Nanobody recognition of an anti-sigma-factor antagonist

The site on this anti-sigma-factor antagonist from Sphaerotilaceae poses a problem of mixed chemistry. Leucine-rich helices supply a nonpolar surface, while arginines, a glutamine and the backbone of a loop lie beside it. A binder must cover the hydrocarbon and also compensate any polar group from which it strips water. The binder here is a nanobody of 114 residues, and both chains are numbered sequentially as shown, without an antibody numbering scheme. Every structure and every verdict on binding below comes from computation rather than experiment.

Target sequence: MSHVFDLPGELTIFSAAETRTALLAWLGGLPAEPEQPIELDAGQVLDIDGAGVQLLCAFSALMSRQDRAWRLVSPGDTLIQRCRTAGLSAWIDRHAGPAGTEALS

Starting nanobody: DVQLQESGGGLVQAGGSLRLSCAASGSISSFLRMGWWRQAPGKEREFVARILQNGDTDLADSVKGRFTISIDSAENTLALQMNRLKPEDTAVYYCFAEDWDDYWGQGTQVTVSS

This is the structural model for those sequences.
């Protein structure tokens, strides 16, 4: 298994602050040079709003600044559609991977 | 809003030592990474040293064996111990911290005379 963080079922204005805190703490425990890309597992996300999308974008920007590879794993239709509605279709296509896709190496 | 303030810079003779400190307005243990960058006149800012939240450190090749980076949790400060200083180490030294955003201090001057 790669370095995997499980996103909560609710990724909204009501949970974004807690998720930001948990994600930052989790990142702080990772080695500087991980063997595999970071994975955000979105398989449990059932509810997402603009705050949730903004958190994902902020995470993406942080990874870019740190030159760390990452991907969004198993995003459901709700998450995908929210990103598309927000004008982030290219972004979601670039970062998402389907469930069960075998990681390289 | 995070504020970083460097201290400990000054004039020192080659071969001497200095200890820089960086105070943060928030809890220093909450940053993913902290470190030091420096900028000599007419040059681009360059990496010096970094410490991760898990305690791992990384130093530029030009300072390995001479500089040590550490966190003092009790004082809520980041430190850079600089030993065997060379004139080439003369620069403004900037404290850097990162969580979801990047934060920079205003810099402290270190001058190493030959």
């Amino acid at each position: 298994m790669s370095h995997v963080f499980d996103l909560p079922g609710e990724l909204t204005i009501f949970s974004a602050a807690e998720t930001r805190t948990a994600l930052l703490a989790w990142l702080g425990g990772l080695p500087a040079e991980p063997e595999q890309p970071i994975e955000l597992d979105a398989g449990q996300v059932l509810d997402i709003d603009g705050a949730g999308v903004q958190l994902l974008c902020a995470f993406s920007a942080l990874m870019s600044r740190q030159d760390r590879a990452w991907r969004l794993v198993s995003p459901g239709d709700t998450l995908i559609q929210r990103c598309r509605t927000a004008g982030l279709s290219a972004w979601i296509d670039r970062h998402a991977g389907p469930a069960g896709t075998e990681a390289l190496s | 809003d995070v504020q970083l303030q460097e201290s400990g810079g000054g004039l020192v003779q080659a071969g001497g030592s200095l200890r820089l400190s960086c105070a943060a307005s928030g809890s220093i243990s909450s940053f993913l990474r902290m470190g030091w960058w420096r900028q000599a006149p007419g040059k681009e800012r360059e990496f010096v040293a970094r410490i991760l939240q898990n305690g791992d450190t990384d130093l530029a090749d030009s300072v390995k064996g001479r500089f040590t980076i550490s966190i003092d949790s009790a004082e809520n400060t980041l430190a850079l111990q600089m030993n065997r200083l060379k004139p080439e180490d003369t620069a403004v030294y900037y404290c850097f911290a990162e969580d979801w955003d990047d934060y920079w201090g205003q810099g402290t001057q270190v001058t190493v005379s030959s």

The starting model uses all three of the nanobody's binding loops. Leu32 and Arg33 of CDR1 meet the target's helices, residues 52 to 54 of CDR2 lie along the target's stretch from Gly28 to Ala32, and residues 98 to 102 of CDR3 reach both the leucine surface and the target's Arg65. Mutations are always in the nanobody. Each trial is built on the running best, initially the starting design, and compared with it.

1. The Leu32→Ser + Gln53→Ser variant is predicted to bind the target more weakly than the running best. In the starting model, Leu32 of CDR1 rests against the target's Leu24, Leu27 and Leu62, and Gln53 of CDR2 covers the target's Gly28. The variant cannot be placed reliably on the target, so its contacts are unknown. Serine is short and polar, and probably leaves nonpolar surface uncovered, although the loss cannot be assigned to either position alone.

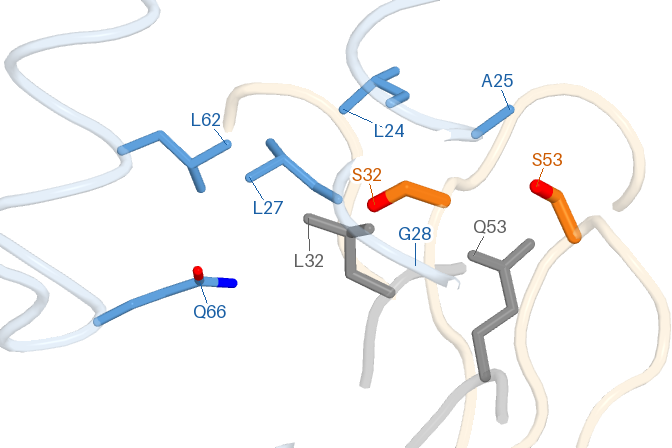
Leu32→Ser + Gln53→Ser near the target's Leu24, Leu27, Gly28 and Leu62, with old side chains in gray, new ones in orange and target residues in blue. Here and below, any dashes link polar atoms that lie close in one sampled model; the description keeps to bonds found in a majority of the models.

2. For Leu52→Ile + Gln53→Leu, predicted binding is lower. These CDR2 neighbors originally touch the target's Ala32 and Gly28, respectively, and the variant has no dependable bound model. Isoleucine moves a branch closer to the backbone, while leucine replaces an amide with hydrocarbon. Either could disturb the fit along a stretch of target that offers much polar backbone and little side chain.

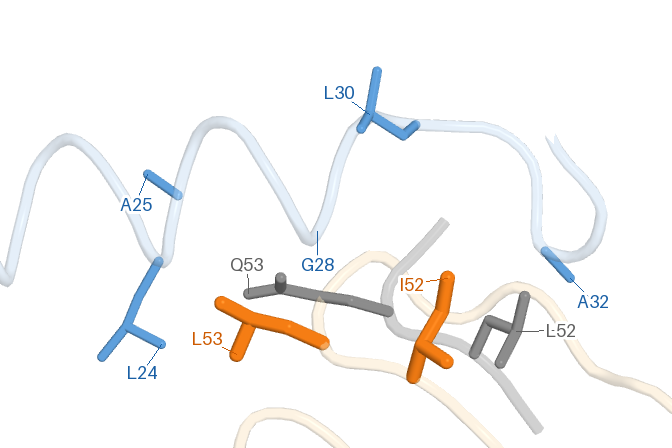
Leu52→Ile + Gln53→Leu beside the target's Gly28, Leu30 and Ala32.

3. Glu98→Val + Trp100→Asp is likely a setback. In CDR3, Glu98 lies against the target's Leu62 and Gln66, hydrogen-bonds to Gln66 and forms a salt bridge with Arg65. Trp100 nestles among the target's Arg20, Leu23, Leu24, Leu55, Ala58, Phe59 and Leu62, while its backbone hydrogen-bonds to Arg65. The variant's placement is uncertain. A small carboxylate would be a poor occupant of this largely nonpolar pocket, and valine cannot reproduce glutamate's polar bonds, so both mutations are plausible causes.

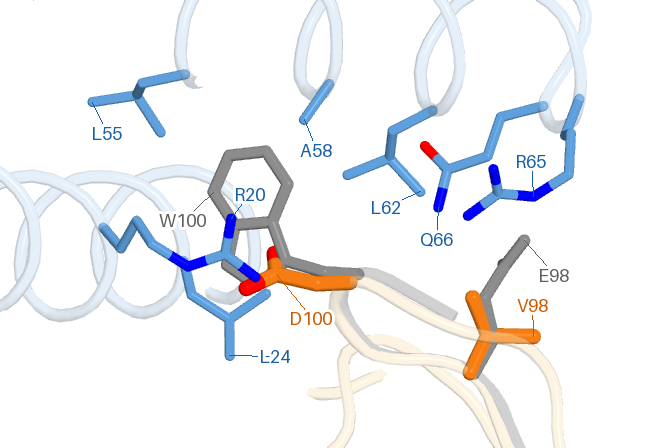
Glu98→Val + Trp100→Asp laid onto the earlier design's pose, with the target's Leu24, Leu55, Leu62, Arg65 and Gln66.

4. With Glu98→Gln, the computed binding is stronger than that of the running best. The amide keeps the contact with the target's Leu62 and the hydrogen bond to Gln66, but gives up the salt bridge to Arg65 and the close packing with Gln66. The nanobody's Arg33 also comes near the like charge of the target's Arg68. These contacts do not explain the gain. One possibility is that a neutral amide costs less to desolvate beside a leucine than a carboxylate does. Gln98 is carried forward.

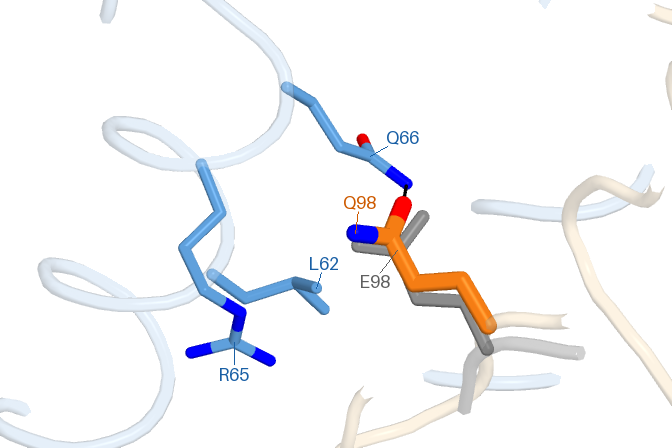
Glu98→Gln among the target's Leu62, Arg65 and Gln66.

5. For Arg33→Tyr + Asp99→Ser, expected binding is much lower. Arg33 of CDR1 lies against the target's Gln66, close to Arg68, and Asp99 of CDR3 touches the target's Leu24. No trustworthy arrangement emerges for the variant. Removing a positive charge near Arg68 might seem helpful, but a rigid ring may not follow arginine's path, and serine may cover less of Leu24. The two effects cannot be separated.

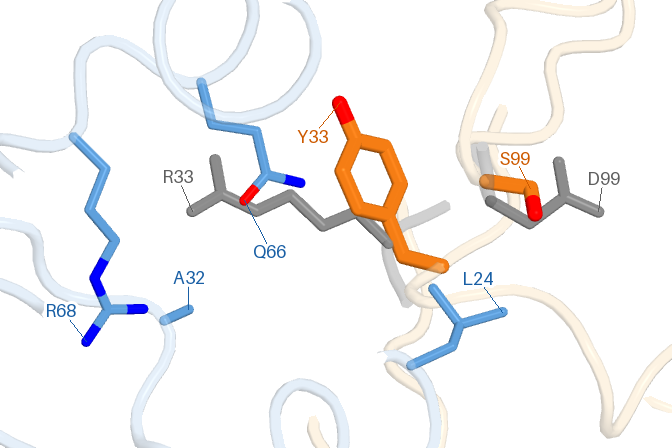
Arg33→Tyr + Asp99→Ser near the target's Leu24, Gln66 and Arg68.

6. Leu52→Met + Gln98→Met is likely a major setback. The starting points are the contact of Leu52 with the target's Ala32 and those of Gln98 with the target's Leu62 and Gln66. Where the methionines would sit is unresolved. Methionine approximates glutamine in length but lacks its amide, so loss of the hydrogen bond to Gln66 is a reasonable suspect. The change at position 52 may contribute too.

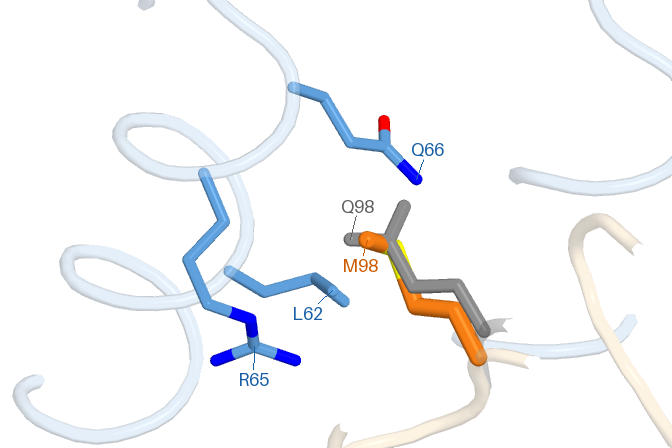
Gln98→Met with the target's Leu62, Arg65 and Gln66.

7. The Trp100→Tyr variant has far weaker predicted binding than the running best. Here a single mutation is enough to leave the complex without a reliable model. Tyrosine remains aromatic, but it has one ring in place of two and points a hydroxyl outward from its tip. The inference is that the pocket lined by the target's Leu23, Leu24, Leu55, Ala58, Phe59 and Leu62 needs the breadth and shape of an indole. That reading also fits the aspartate of trial 3.

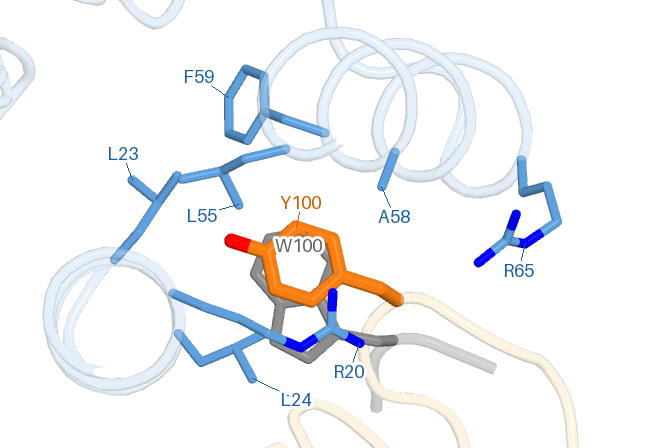
Trp100→Tyr among the target's Arg20, Leu23, Leu24, Leu55, Ala58 and Phe59.

8. For Gln98→Tyr + Asp99→Phe, computed binding is sharply lower. The original residues touch the target's Leu62, Gln66 and Leu24, and the variant cannot be positioned with any assurance. Aromatic rings might be expected to suit the leucines. Two of them directly before Trp100, however, could crowd the interface or reshape CDR3, and the amide that bonds to Gln66 is removed as well.

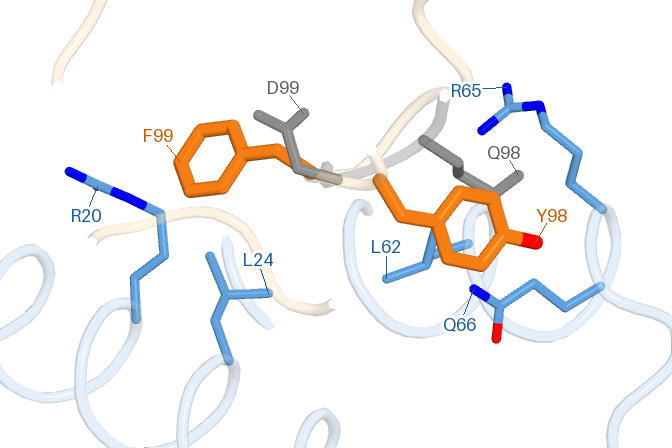
Gln98→Tyr + Asp99→Phe near the target's Leu24, Leu62, Arg65 and Gln66.

9. Leu52→Met + Asp56→Ala is likely a step backward. Both positions are in CDR2 and face the target's Ala32, which Leu52 contacts and Asp56 only grazes. The variant's binding geometry is again undetermined, and such sparse contacts say little about the cause. Met52 has now appeared in two variants with weaker predicted binding, but never alone, so the loss of the aspartate could matter just as much.

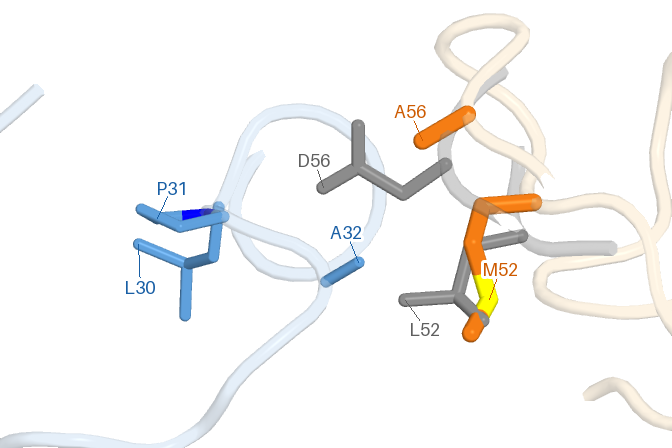
Leu52→Met + Asp56→Ala beside the target's Leu30, Pro31 and Ala32.

10. For the Leu52→Trp + Asn54→Arg variant, modelled binding is far stronger than that of the running best. Where Leu52 reached only the target's Ala32, Trp52 spans Ala32, Gln66 and Arg68. Asn54, initially hydrogen-bonded to the backbone of the target's Leu30, by now only brushes that region, whereas Arg54 lies against the target's Gly29 and Pro31.

Unchanged residues respond as well. The nanobody's Arg33 gains a hydrogen bond to the backbone of the target's Arg65 and is no longer close to Arg68. The nanobody's Asp56 settles against the target's Ala32 and hydrogen-bonds to its backbone. A broad ring and a long, flexible side chain appear to bridge gaps that smaller residues left open, though neither mutation is tested alone. Both are carried forward.

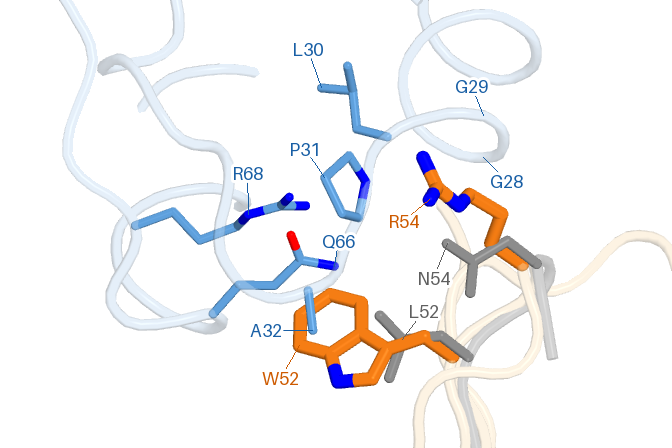
Leu52→Trp + Asn54→Arg with the target's Gly29, Pro31, Ala32, Gln66 and Arg68.

11. For Arg33→Lys, predicted binding is much lower. Arg33 hydrogen-bonds to the backbone of the target's Arg65 and rests against Gln66, while lysine makes no lasting contact with the target. The nanobody's Trp52 also loses its contact with Gln66. Since the charge is conserved, the likely requirement is the reach and planar hydrogen-bonding geometry of the guanidinium group, which the tyrosine of trial 5 also lacks.

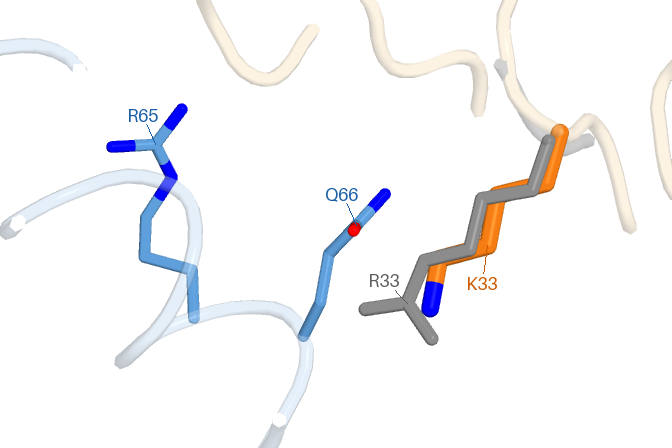
Arg33→Lys next to the target's Arg65 and Gln66.

12. Trp100→Tyr + Asp102→Asn is likely a severe setback. It removes both the indole from the pocket and the charge with which Asp102, in CDR3, forms a salt bridge to the target's Arg65. No credible bound arrangement results. Tyr100 alone gave a large predicted loss in trial 7, so this pair cannot show how much the salt bridge is worth.

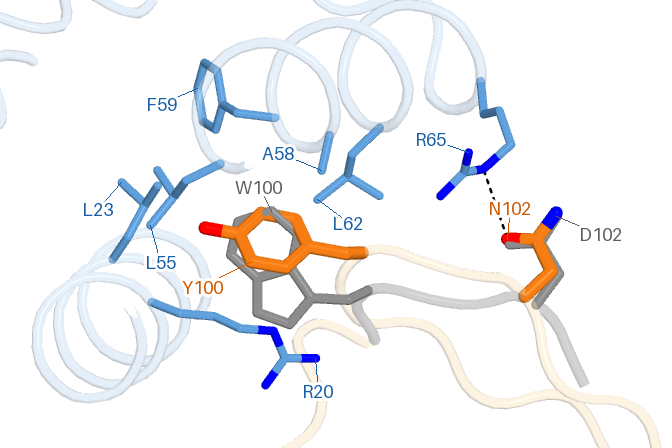
Trp100→Tyr + Asp102→Asn near the target's Leu23, Leu55, Phe59, Leu62 and Arg65.

13. The Leu32→Met variant is expected to bind far more weakly than the running best. At this stage the nanobody's Leu32 sits against the target's Leu24 and Leu27, and with methionine the complex can no longer be modelled dependably. Both side chains are nonpolar, which suggests that shape matters here. Leucine's compact fork may fit the helix surface in a way that neither a flexible, unbranched chain nor the small serine of trial 1 can match.

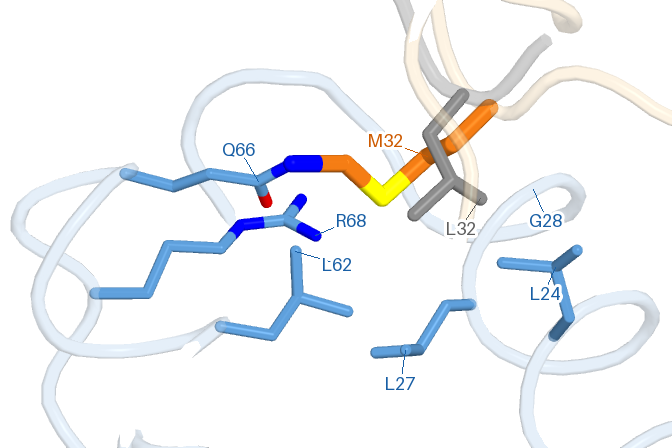
Leu32→Met near the target's Leu24, Leu27, Gly28 and Leu62.

14. For Ser29→Asp + Thr57→Ile, computed binding is higher. Neither position 29 in CDR1 nor position 57 in CDR2 holds a persistent contact with the target, before or after mutation, so the contacts leave the gain unexplained. An indirect effect on loop conformation or overall charge is possible. Both mutations are carried forward, with their separate contributions unknown.

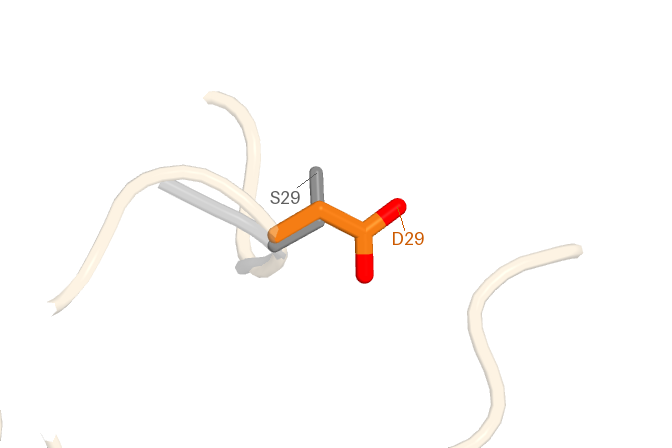
Ser29→Asp, with no target residue close enough to be drawn.

15. Asp101→Trp is likely a wash. Asp101 of CDR3 only skims the target's Arg20 and Arg65, and the tryptophan only skims Arg65. Although it adjoins Trp100, this position seems to lie largely outside the interface, where a large ring finds little to cover and the lost charge was doing little. The running best keeps Asp101.

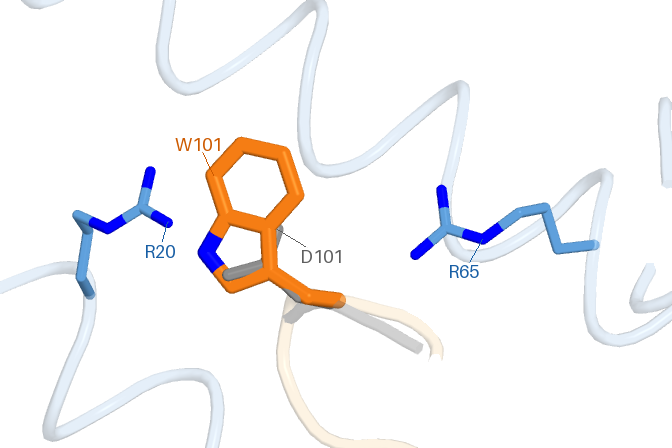
Asp101→Trp with the target's Arg20 and Arg65.

16. With Arg33→Phe + Trp100→Ile, predicted binding is far weaker than that of the running best. Before mutation, Arg33 bonds to the backbone of the target's Arg65, and Trp100 fills its pocket, now also hydrogen-bonding to the backbone of the target's Arg20. The variant has no well-defined position on the target. Neither new side chain can donate a hydrogen bond, and isoleucine is much smaller than tryptophan. The result agrees with the single mutations of trials 7 and 11, without showing which change costs more.

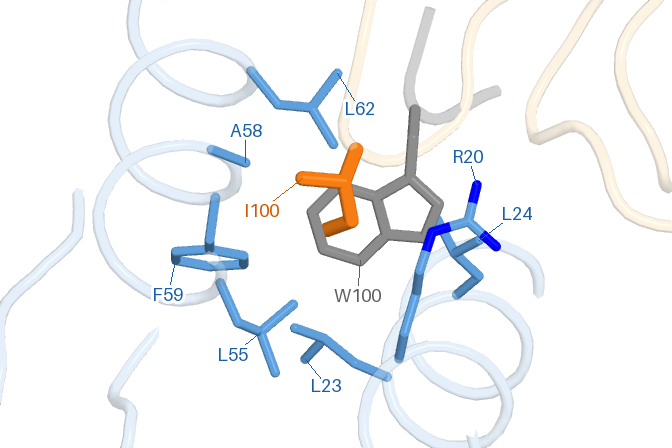
Trp100→Ile among the target's Arg20, Leu23, Leu24, Leu55, Ala58, Phe59 and Leu62.

The overall best is the design from trial 14, carrying Ser29→Asp + Leu52→Trp + Asn54→Arg + Thr57→Ile + Glu98→Gln. Its predicted binding is far stronger than that of the starting design, and its interface is modelled with confidence. In this model Arg54 touches the target's Pro31 and hydrogen-bonds to the backbone of Gly29.

Final nanobody: DVQLQESGGGLVQAGGSLRLSCAASGSIDSFLRMGWWRQAPGKEREFVARIWQRGDIDLADSVKGRFTISIDSAENTLALQMNRLKPEDTAVYYCFAQDWDDYWGQGTQVTVSS

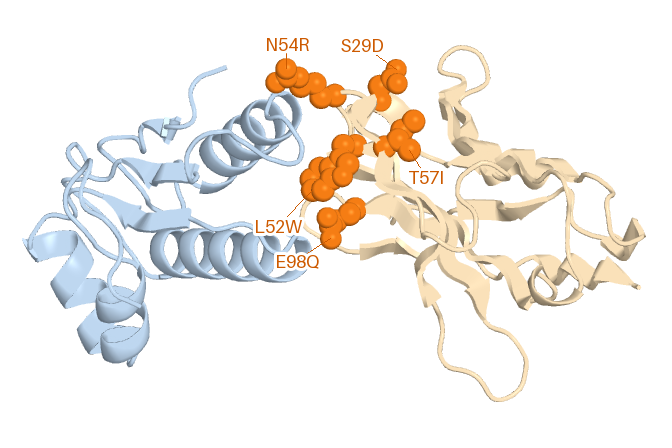
The whole final complex, with the target in pale blue, the nanobody in pale orange and the side chains that differ from the start as orange spheres.

The predictions favor a binder that meets this target's helices with precisely shaped side chains: an indole at position 100 for the nonpolar pocket, a branched leucine at 32 against the target's Leu24 and Leu27, and an arginine at 33 to reach the backbone of the target's Arg65. At 98 they prefer a neutral amide that bonds to the target's Gln66. In CDR2 they favor Trp52 and Arg54 as a pair, covering the target's loop and extending to Gln66 and Arg68. Asp29 and Ile57 are also favored together, for reasons the contacts do not reveal. The nanobody's Gln53, Asp56, Asp99 and Asp102 all touch the target and are prudent to keep, though none is tested alone.

The changes to avoid, on these predictions, include seemingly conservative ones: tyrosine at 100, lysine at 33 and methionine at 32. Added bulk is favored in the CDR2 pair, where it reaches new target surface, but brings no predicted benefit at 101 and is disfavored when rings occupy both 98 and 99.